# Reading a nanobody's interface with a PadR family regulator

The target is a DNA-binding transcriptional regulator of the PadR family from Acidobacteriota, and the sequence shown may be just one domain of it.

Target sequence: MSDEVKLSHTAAMILQAVNIGYLYGFSVMELTGLPSGTVYPALRRLERDGLIRSQWEKQSLADEELRPPRKYYKLTRTGERAIVVVLKRYPLLAKLTPASEESLSKELPA

The binder is a 113-residue nanobody, numbered sequentially along its chain rather than by an antibody scheme.

Starting sequence: DVQLVESGGGLVQPGGSLRLSCAASESSSLFGLAAWYRQGPGEQRELVAVIAKGGVTDYADSVKGRFTISRDNAKNMVYLLMSNLRPEDTAVYYCNRFMVEPWGQGTQVTVSS

The predicted pose of the binder on its target:
Amino acid sequence: MSDEVKLSHTAAMILQAVNIGYLYGFSVMELTGLPSGTVYPALRRLERDGLIRSQWEKQSLADEELRPPRKYYKLTRTGERAIVVVLKRYPLLAKLTPASEESLSKELPA
Amino acid sequence: DVQLVESGGGLVQPGGSLRLSCAASESSSLFGLAAWYRQGPGEQRELVAVIAKGGVTDYADSVKGRFTISRDNAKNMVYLLMSNLRPEDTAVYYCNRFMVEPWGQGTQVTVSS
């Protein structure tokens, strides 16, 4: 495995949060306890660096629930390679509780 | 509260094949990175394969080209297809999230004549 990925502990924590099913900024904030002023810039940097990508939920889903579409994040293939390295470096991040099945059933397809 | 159930082990001859299954009940224990490990008699537990939610994989050198990890995210299933089995593949096989220590009962694979 390449070891070229260098992430701060904060960025690693946020990448892992997305990896285990916390797919939007508020849920990442809830899991990590980090404020929006930390979480959203880190998500932007992770996307700029190609480790995650954002997508909007389908308009038809939002219309059925009578609300605006929400922005979700998912790991790219590069992000998936990176998270293996991250968890070796920061093994306690593997102990974070994955998102619940109920939370995940409302999300974009895998 | 997630249960992980390994299955599919058994006795096979050298050169044979088996497919192991790992089922998660209601939780997200397999979300993110799932892994198969094995432990042979008197051996340290070793990582066999890892698979990400989107399908990125990595394998131990000892199994590359012979084993294939896969997953079905809709069913919360992870599989290990083992081909061209050798006696040194004899072990108890375990699944879990990558780098997570609690282990289920495992499933015994024995490769012998």

The site includes a helical stretch of the target from Arg77 to Lys88, a patch around Asn19, and residues from Pro91 toward the C-terminus. All structures and binding effects here are computed, not measured, and may be mistaken. Each candidate makes one substitution in the template, meaning the best design so far, and is compared with it.

## CDR1 and CDR3 near the target's C-terminal stretch

If Leu30 in CDR1 is changed to Arg, predicted binding is likely to be comparable. Leucine has no steady contact, whereas arginine hydrogen-bonds to the backbone of target Ala99 and rests against Glu101. Elsewhere, binder Val50 picks up target Val84, but binder Phe31 loses target Leu104. These changes may cancel out, and the template stays as it is.

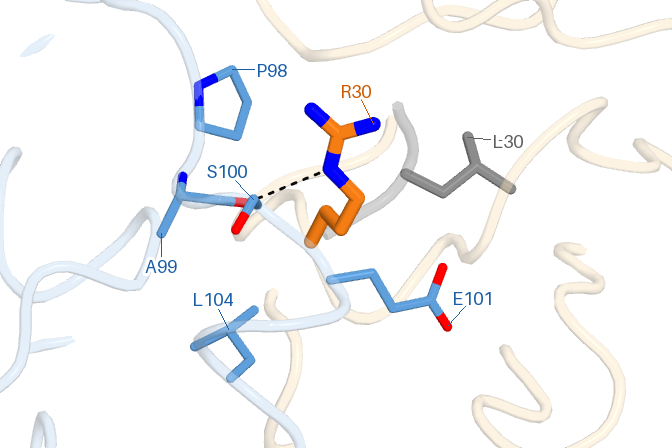
Leu30 to Arg near target Ala99, Glu101 and Leu104, with the old side chain gray, the new one orange and target residues blue. Each close-up shows one of several predicted models, with close polar atoms joined by dashes; the text counts only contacts that most of the models share.

Predicted binding deteriorates after Met99 to Glu in CDR3. Methionine lies against target Pro91, while glutamate finds no lasting partner. A charged group is probably a poor replacement against that nonpolar ring.

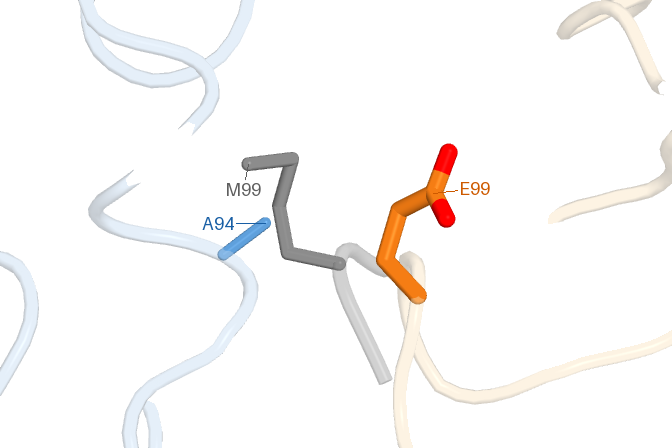
Met99 to Glu, shown with target Ala94.

Introducing Ser28 to Asp into CDR1 lowers the predicted affinity. The serine hydrogen-bonds to the backbone of target Ala99, but aspartate only brushes the stretch from Pro98 to Glu101. Losing that bond, and bringing a negative charge near target Glu101, could both contribute.

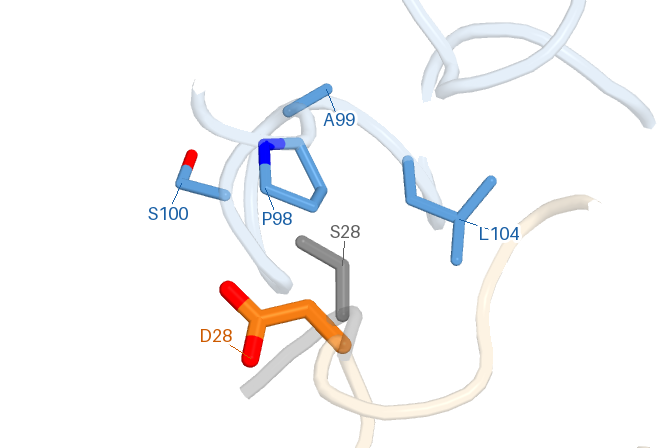
Ser28 to Asp beside target Pro98, Ala99 and Ser100.

The Arg97 to Met variant in CDR3, modelled with the target, is seemingly a far weaker binder. Arginine packs against target Pro98, and with methionine the complex cannot be placed reliably. A long greasy chain apparently is not enough, although that one contact does not explain so large a loss.

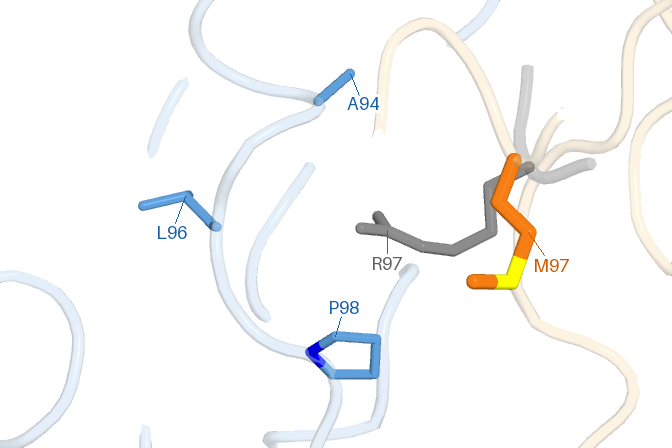
Arg97 to Met near target Ala94, Leu96 and Pro98.

## CDR2 and CDR1 against the Glu80 helix

It seems from the prediction that the Ala52 to Lys variant in CDR2 binds far less strongly than the template. Alanine's methyl group sits against target Glu80, while lysine yields no dependable binding arrangement. Opposite charges might look attractive, but there may be no room for a long side chain here.

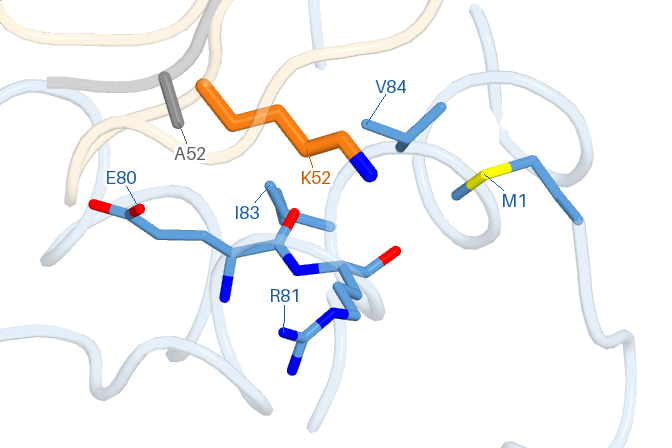
Ala52 to Lys, overlaid on the earlier pose beside target Glu80, Arg81, Ile83 and Val84.

If Leu33 in CDR1 becomes Asn, binding is expected to be far poorer. Leucine nestles against target Ile83 and Val84, and asparagine leaves the docking uncertain. Its polar amide would probably give up water on this hydrophobic patch and get little in return.

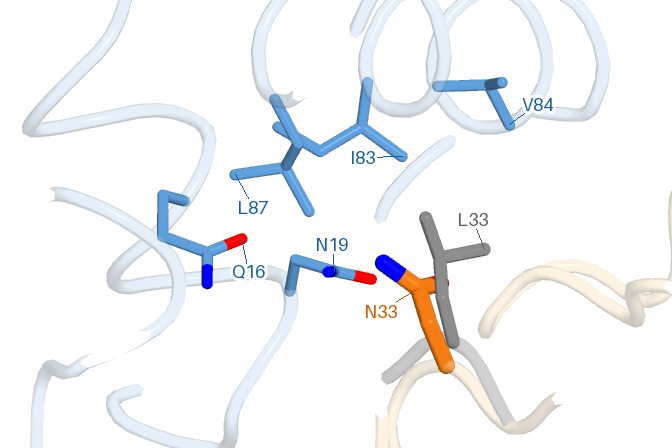
Leu33 to Asn, overlaid on the earlier pose near target Asn19, Ile83, Val84 and Leu87.

Computed binding deteriorates after Leu33 to Met. Methionine keeps the contact with target Ile83 but loses Val84. This suggests that shape matters as well as hydrophobicity, with branched leucine covering both residues better than a flexible, unbranched chain.

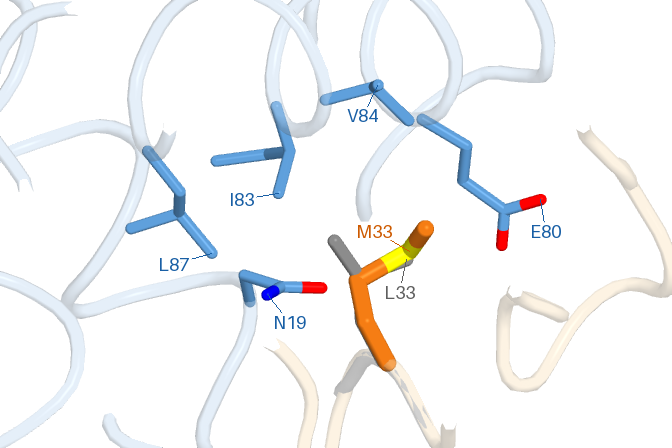
Leu33 to Met facing target Ile83, Val84 and Leu87.

Introducing Lys53 to Thr into CDR2 raises the predicted affinity. Both side chains only graze target Glu80, so the contacts do not account for the gain. The shorter, branched threonine might steady the loop. This candidate becomes the template.

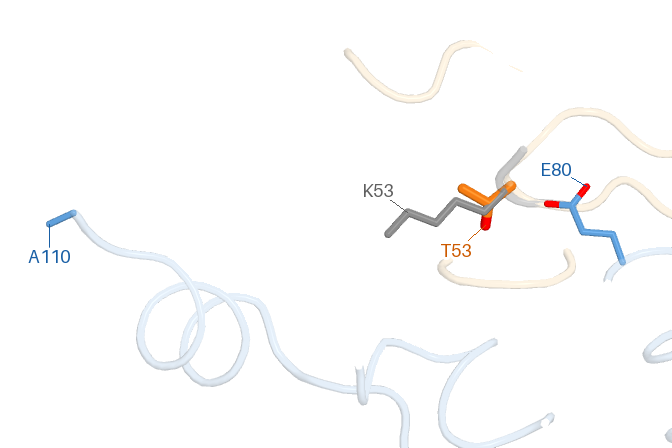
Lys53 to Thr, shown with target Glu80 and Ala110.

## CDR1 between the target's Asn19 patch and Leu104

The Leu30 to Arg variant, now modelled with Thr53 in place, is seemingly a weaker binder. Where leucine makes no steady contact, arginine again bonds to the backbone of target Ala99, and it packs along Ala99, Ser100, Glu101 and Leu104. However, binder Glu26 now sits close to target Glu101. Repulsion between those acids may outweigh the added contacts, so Leu30 stays.

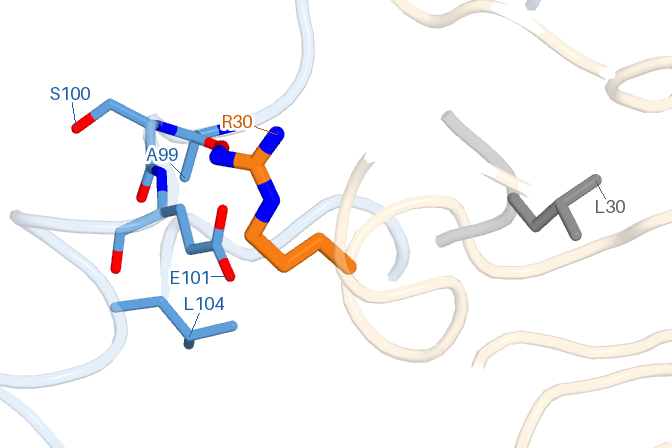
Leu30 to Arg alongside target Ala99, Ser100, Glu101 and Leu104.

The Phe31 to Tyr variant appears, in the prediction, to bind more strongly than the template. In this template, phenylalanine lies against target Asn19, Ile20 and Gly21. Tyrosine keeps all three and also reaches Leu104, while binder Ser29 gains a hydrogen bond to target Glu101. The slightly longer aromatic side chain plausibly bridges the two regions better. Tyr31 joins Thr53 in the template.

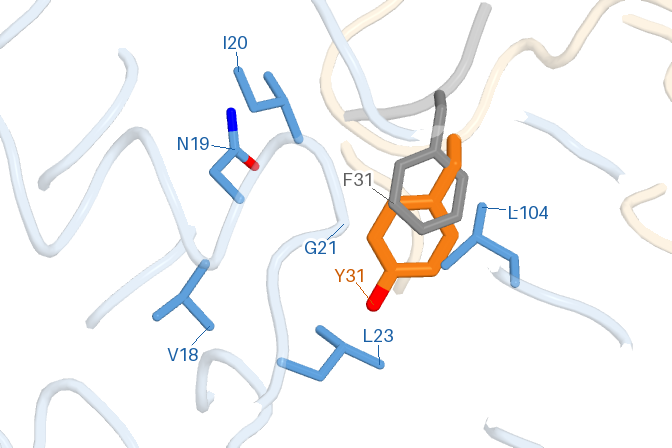
Phe31 to Tyr among target Asn19, Ile20, Gly21 and Leu104.

## CDR2 along the helix, from Arg77 to Lys88

If Val56 is changed to Asn, predicted binding is likely to be far poorer. Valine packs against target Arg77, Glu80 and Arg81, whereas asparagine gives no trustworthy model of the complex. Those target residues are charged, but their side chains have nonpolar stems, which probably suit valine better than an amide.

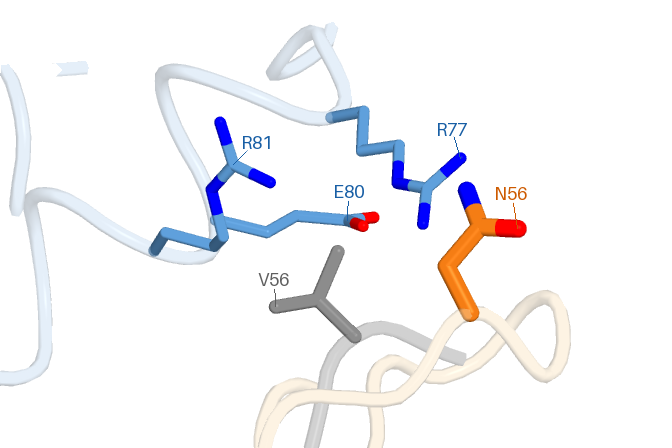
Val56 to Asn next to target Arg77, Glu80 and Arg81.

Modelled binding deteriorates after Gly54 to Ala. Glycine's backbone hydrogen-bonds to target Glu80. Alanine keeps that bond and adds one to target Arg77, and binder Thr53 and Val56 gain backbone bonds to Glu80 too. The contacts therefore do not explain the loss. The turn may need a backbone shape that glycine adopts more easily.

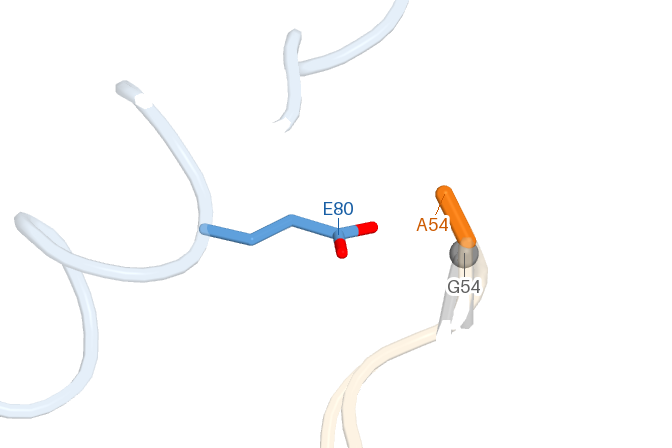
Gly54 to Ala beside target Glu80.

Introducing Ala52 to Gly sharply lowers the predicted affinity. Without the methyl group, this position hardly meets target Glu80. Binder Thr53 and Val56 gain backbone bonds to Glu80, and binder Ser27 replaces Ser29 in bonding to target Glu101. Evidently these do not compensate for what may be a gap or a looser loop.

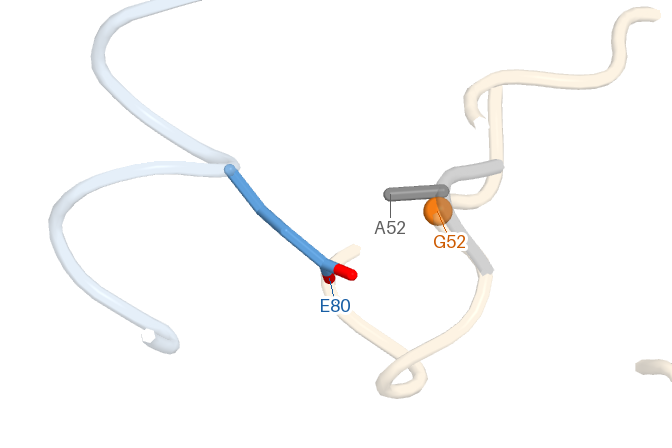
Ala52 to Gly beside target Glu80.

The Ala52 to Pro variant, modelled in complex, is seemingly a much weaker binder. Alanine's fit against target Glu80 gives way to an uncertain pose. Proline is compact, but it restricts the backbone and lacks an amide hydrogen, which could distort CDR2.

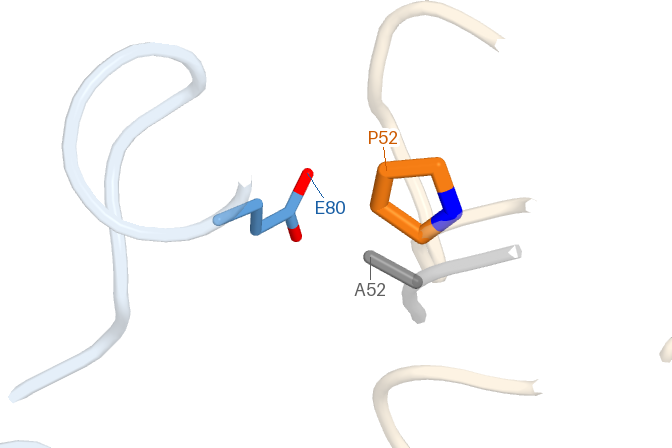
Ala52 to Pro, shown with target Glu80.

By the prediction, the Ala52 to Gln variant seems to bind far less strongly than the template. No reliable arrangement replaces alanine's contact with target Glu80. Together, lysine, glycine, proline and glutamine suggest a tight spot that needs a small side chain on an undistorted backbone.

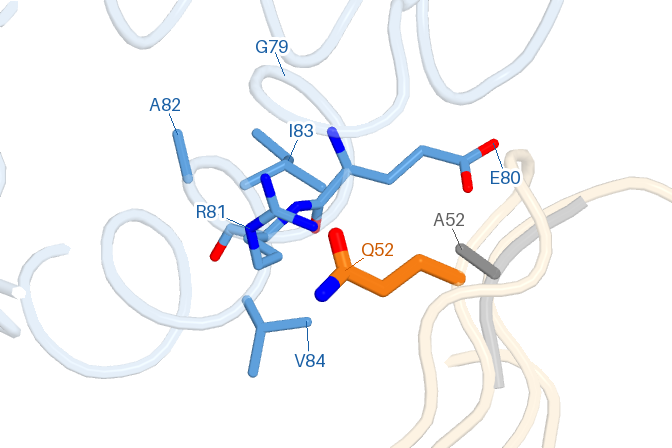
Ala52 to Gln, overlaid on the earlier pose near target Glu80, Arg81, Ile83 and Val84.

If Asp58 becomes Ile, binding is expected to be better. Aspartate forms a salt bridge with target Lys88, while isoleucine packs against target Val84. Exposed salt bridges often contribute little because water competes for both charges, so covering more nonpolar surface may be the better trade. Ile58 enters the template alongside Tyr31 and Thr53.

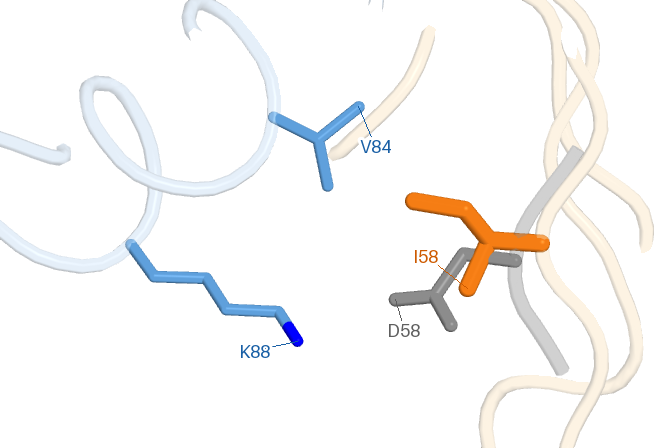
Asp58 to Ile near target Val84 and Lys88.

## The base of CDR1

Predicted binding deteriorates greatly after Leu33 to Tyr. Leucine fits against target Ile83 and Val84, but with tyrosine the model settles on no convincing complex. The ring is probably too bulky. As with asparagine and methionine, it apparently cannot match leucine's combination of shape and hydrophobicity.

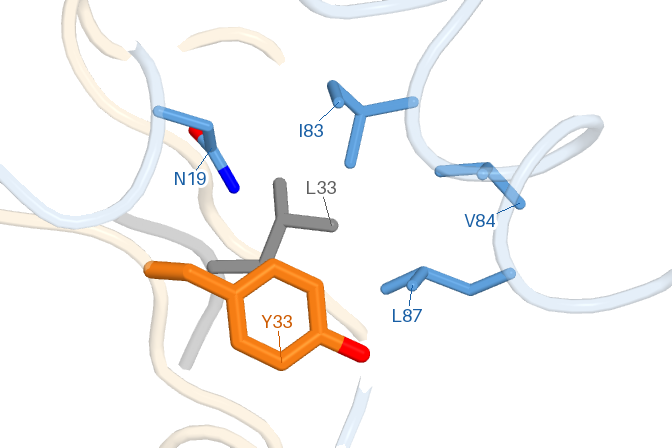
Leu33 to Tyr near target Asn19, Ile83, Val84 and Leu87.

Introducing Gly32 to Asn greatly lowers the computed affinity. Glycine makes only a glancing contact with target Asn19 in this template, and asparagine hydrogen-bonds to it. However, binder Tyr31 loses its packing on target Asn19 and Ile20, and binder Ser29 loses its bond to target Glu101. The added side chain seems to win one bond by displacing its neighbours.

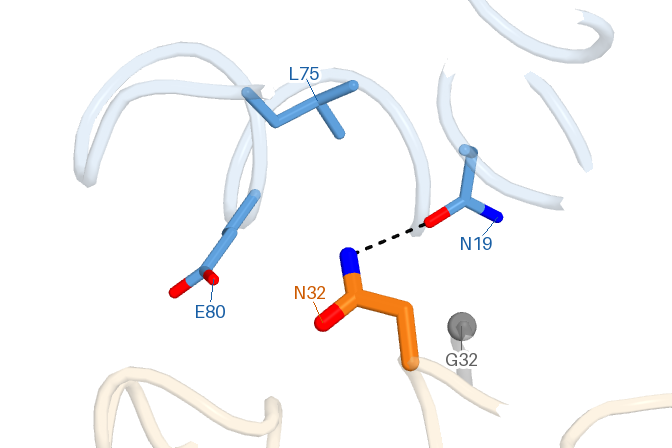
Gly32 to Asn near target Asn19, Leu75 and Glu80.

## What this target wants from a binder

The best design overall carries Phe31 to Tyr, Lys53 to Thr and Asp58 to Ile. It is predicted to bind far better than the starting nanobody, and its interface is modelled with confidence.

Final sequence: DVQLVESGGGLVQPGGSLRLSCAASESSSLYGLAAWYRQGPGEQRELVAVIATGGVTIYADSVKGRFTISRDNAKNMVYLLMSNLRPEDTAVYYCNRFMVEPWGQGTQVTVSS

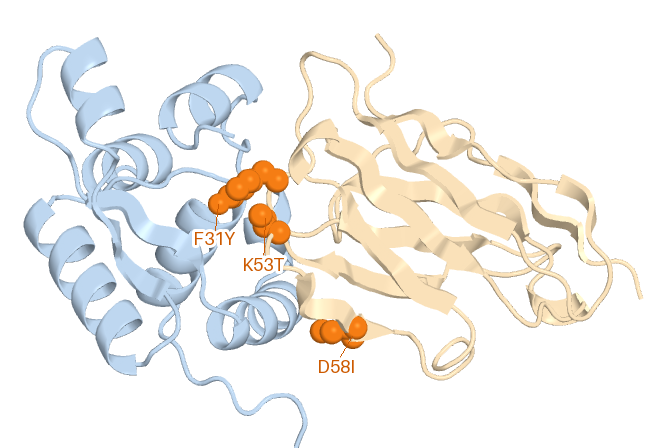
The final complex, with the target pale blue, the binder pale orange and the side chains that differ from the start as orange spheres.

The predictions favor closely fitted nonpolar side chains along the target's helix. Binder Leu33 covers target Ile83 and Val84, with binder Ile58 and Phe98 also meeting Val84. Binder Val56 lies against target Arg77, Glu80 and Arg81. Next to target Glu80, the binder does best with alanine at 52 and glycine at 54, and threonine is preferred to lysine at 53.

In CDR1, the predictions favor Tyr31 spanning the target's Asn19 patch and Leu104, with Gly32 beside it and Ser29 bonding to target Glu101. In CDR3, they favor keeping Arg97 against target Pro98 and Met99 against target Pro91.

They argue against polar replacements at binder positions 33 and 56, acidic ones at 28 and 99, and extra bulk at 32, 33, 52 and 54. An additional hydrogen bond or an inviting opposite charge is not reason enough for a substitution, since in these models the fit of the surrounding loop appears to matter more.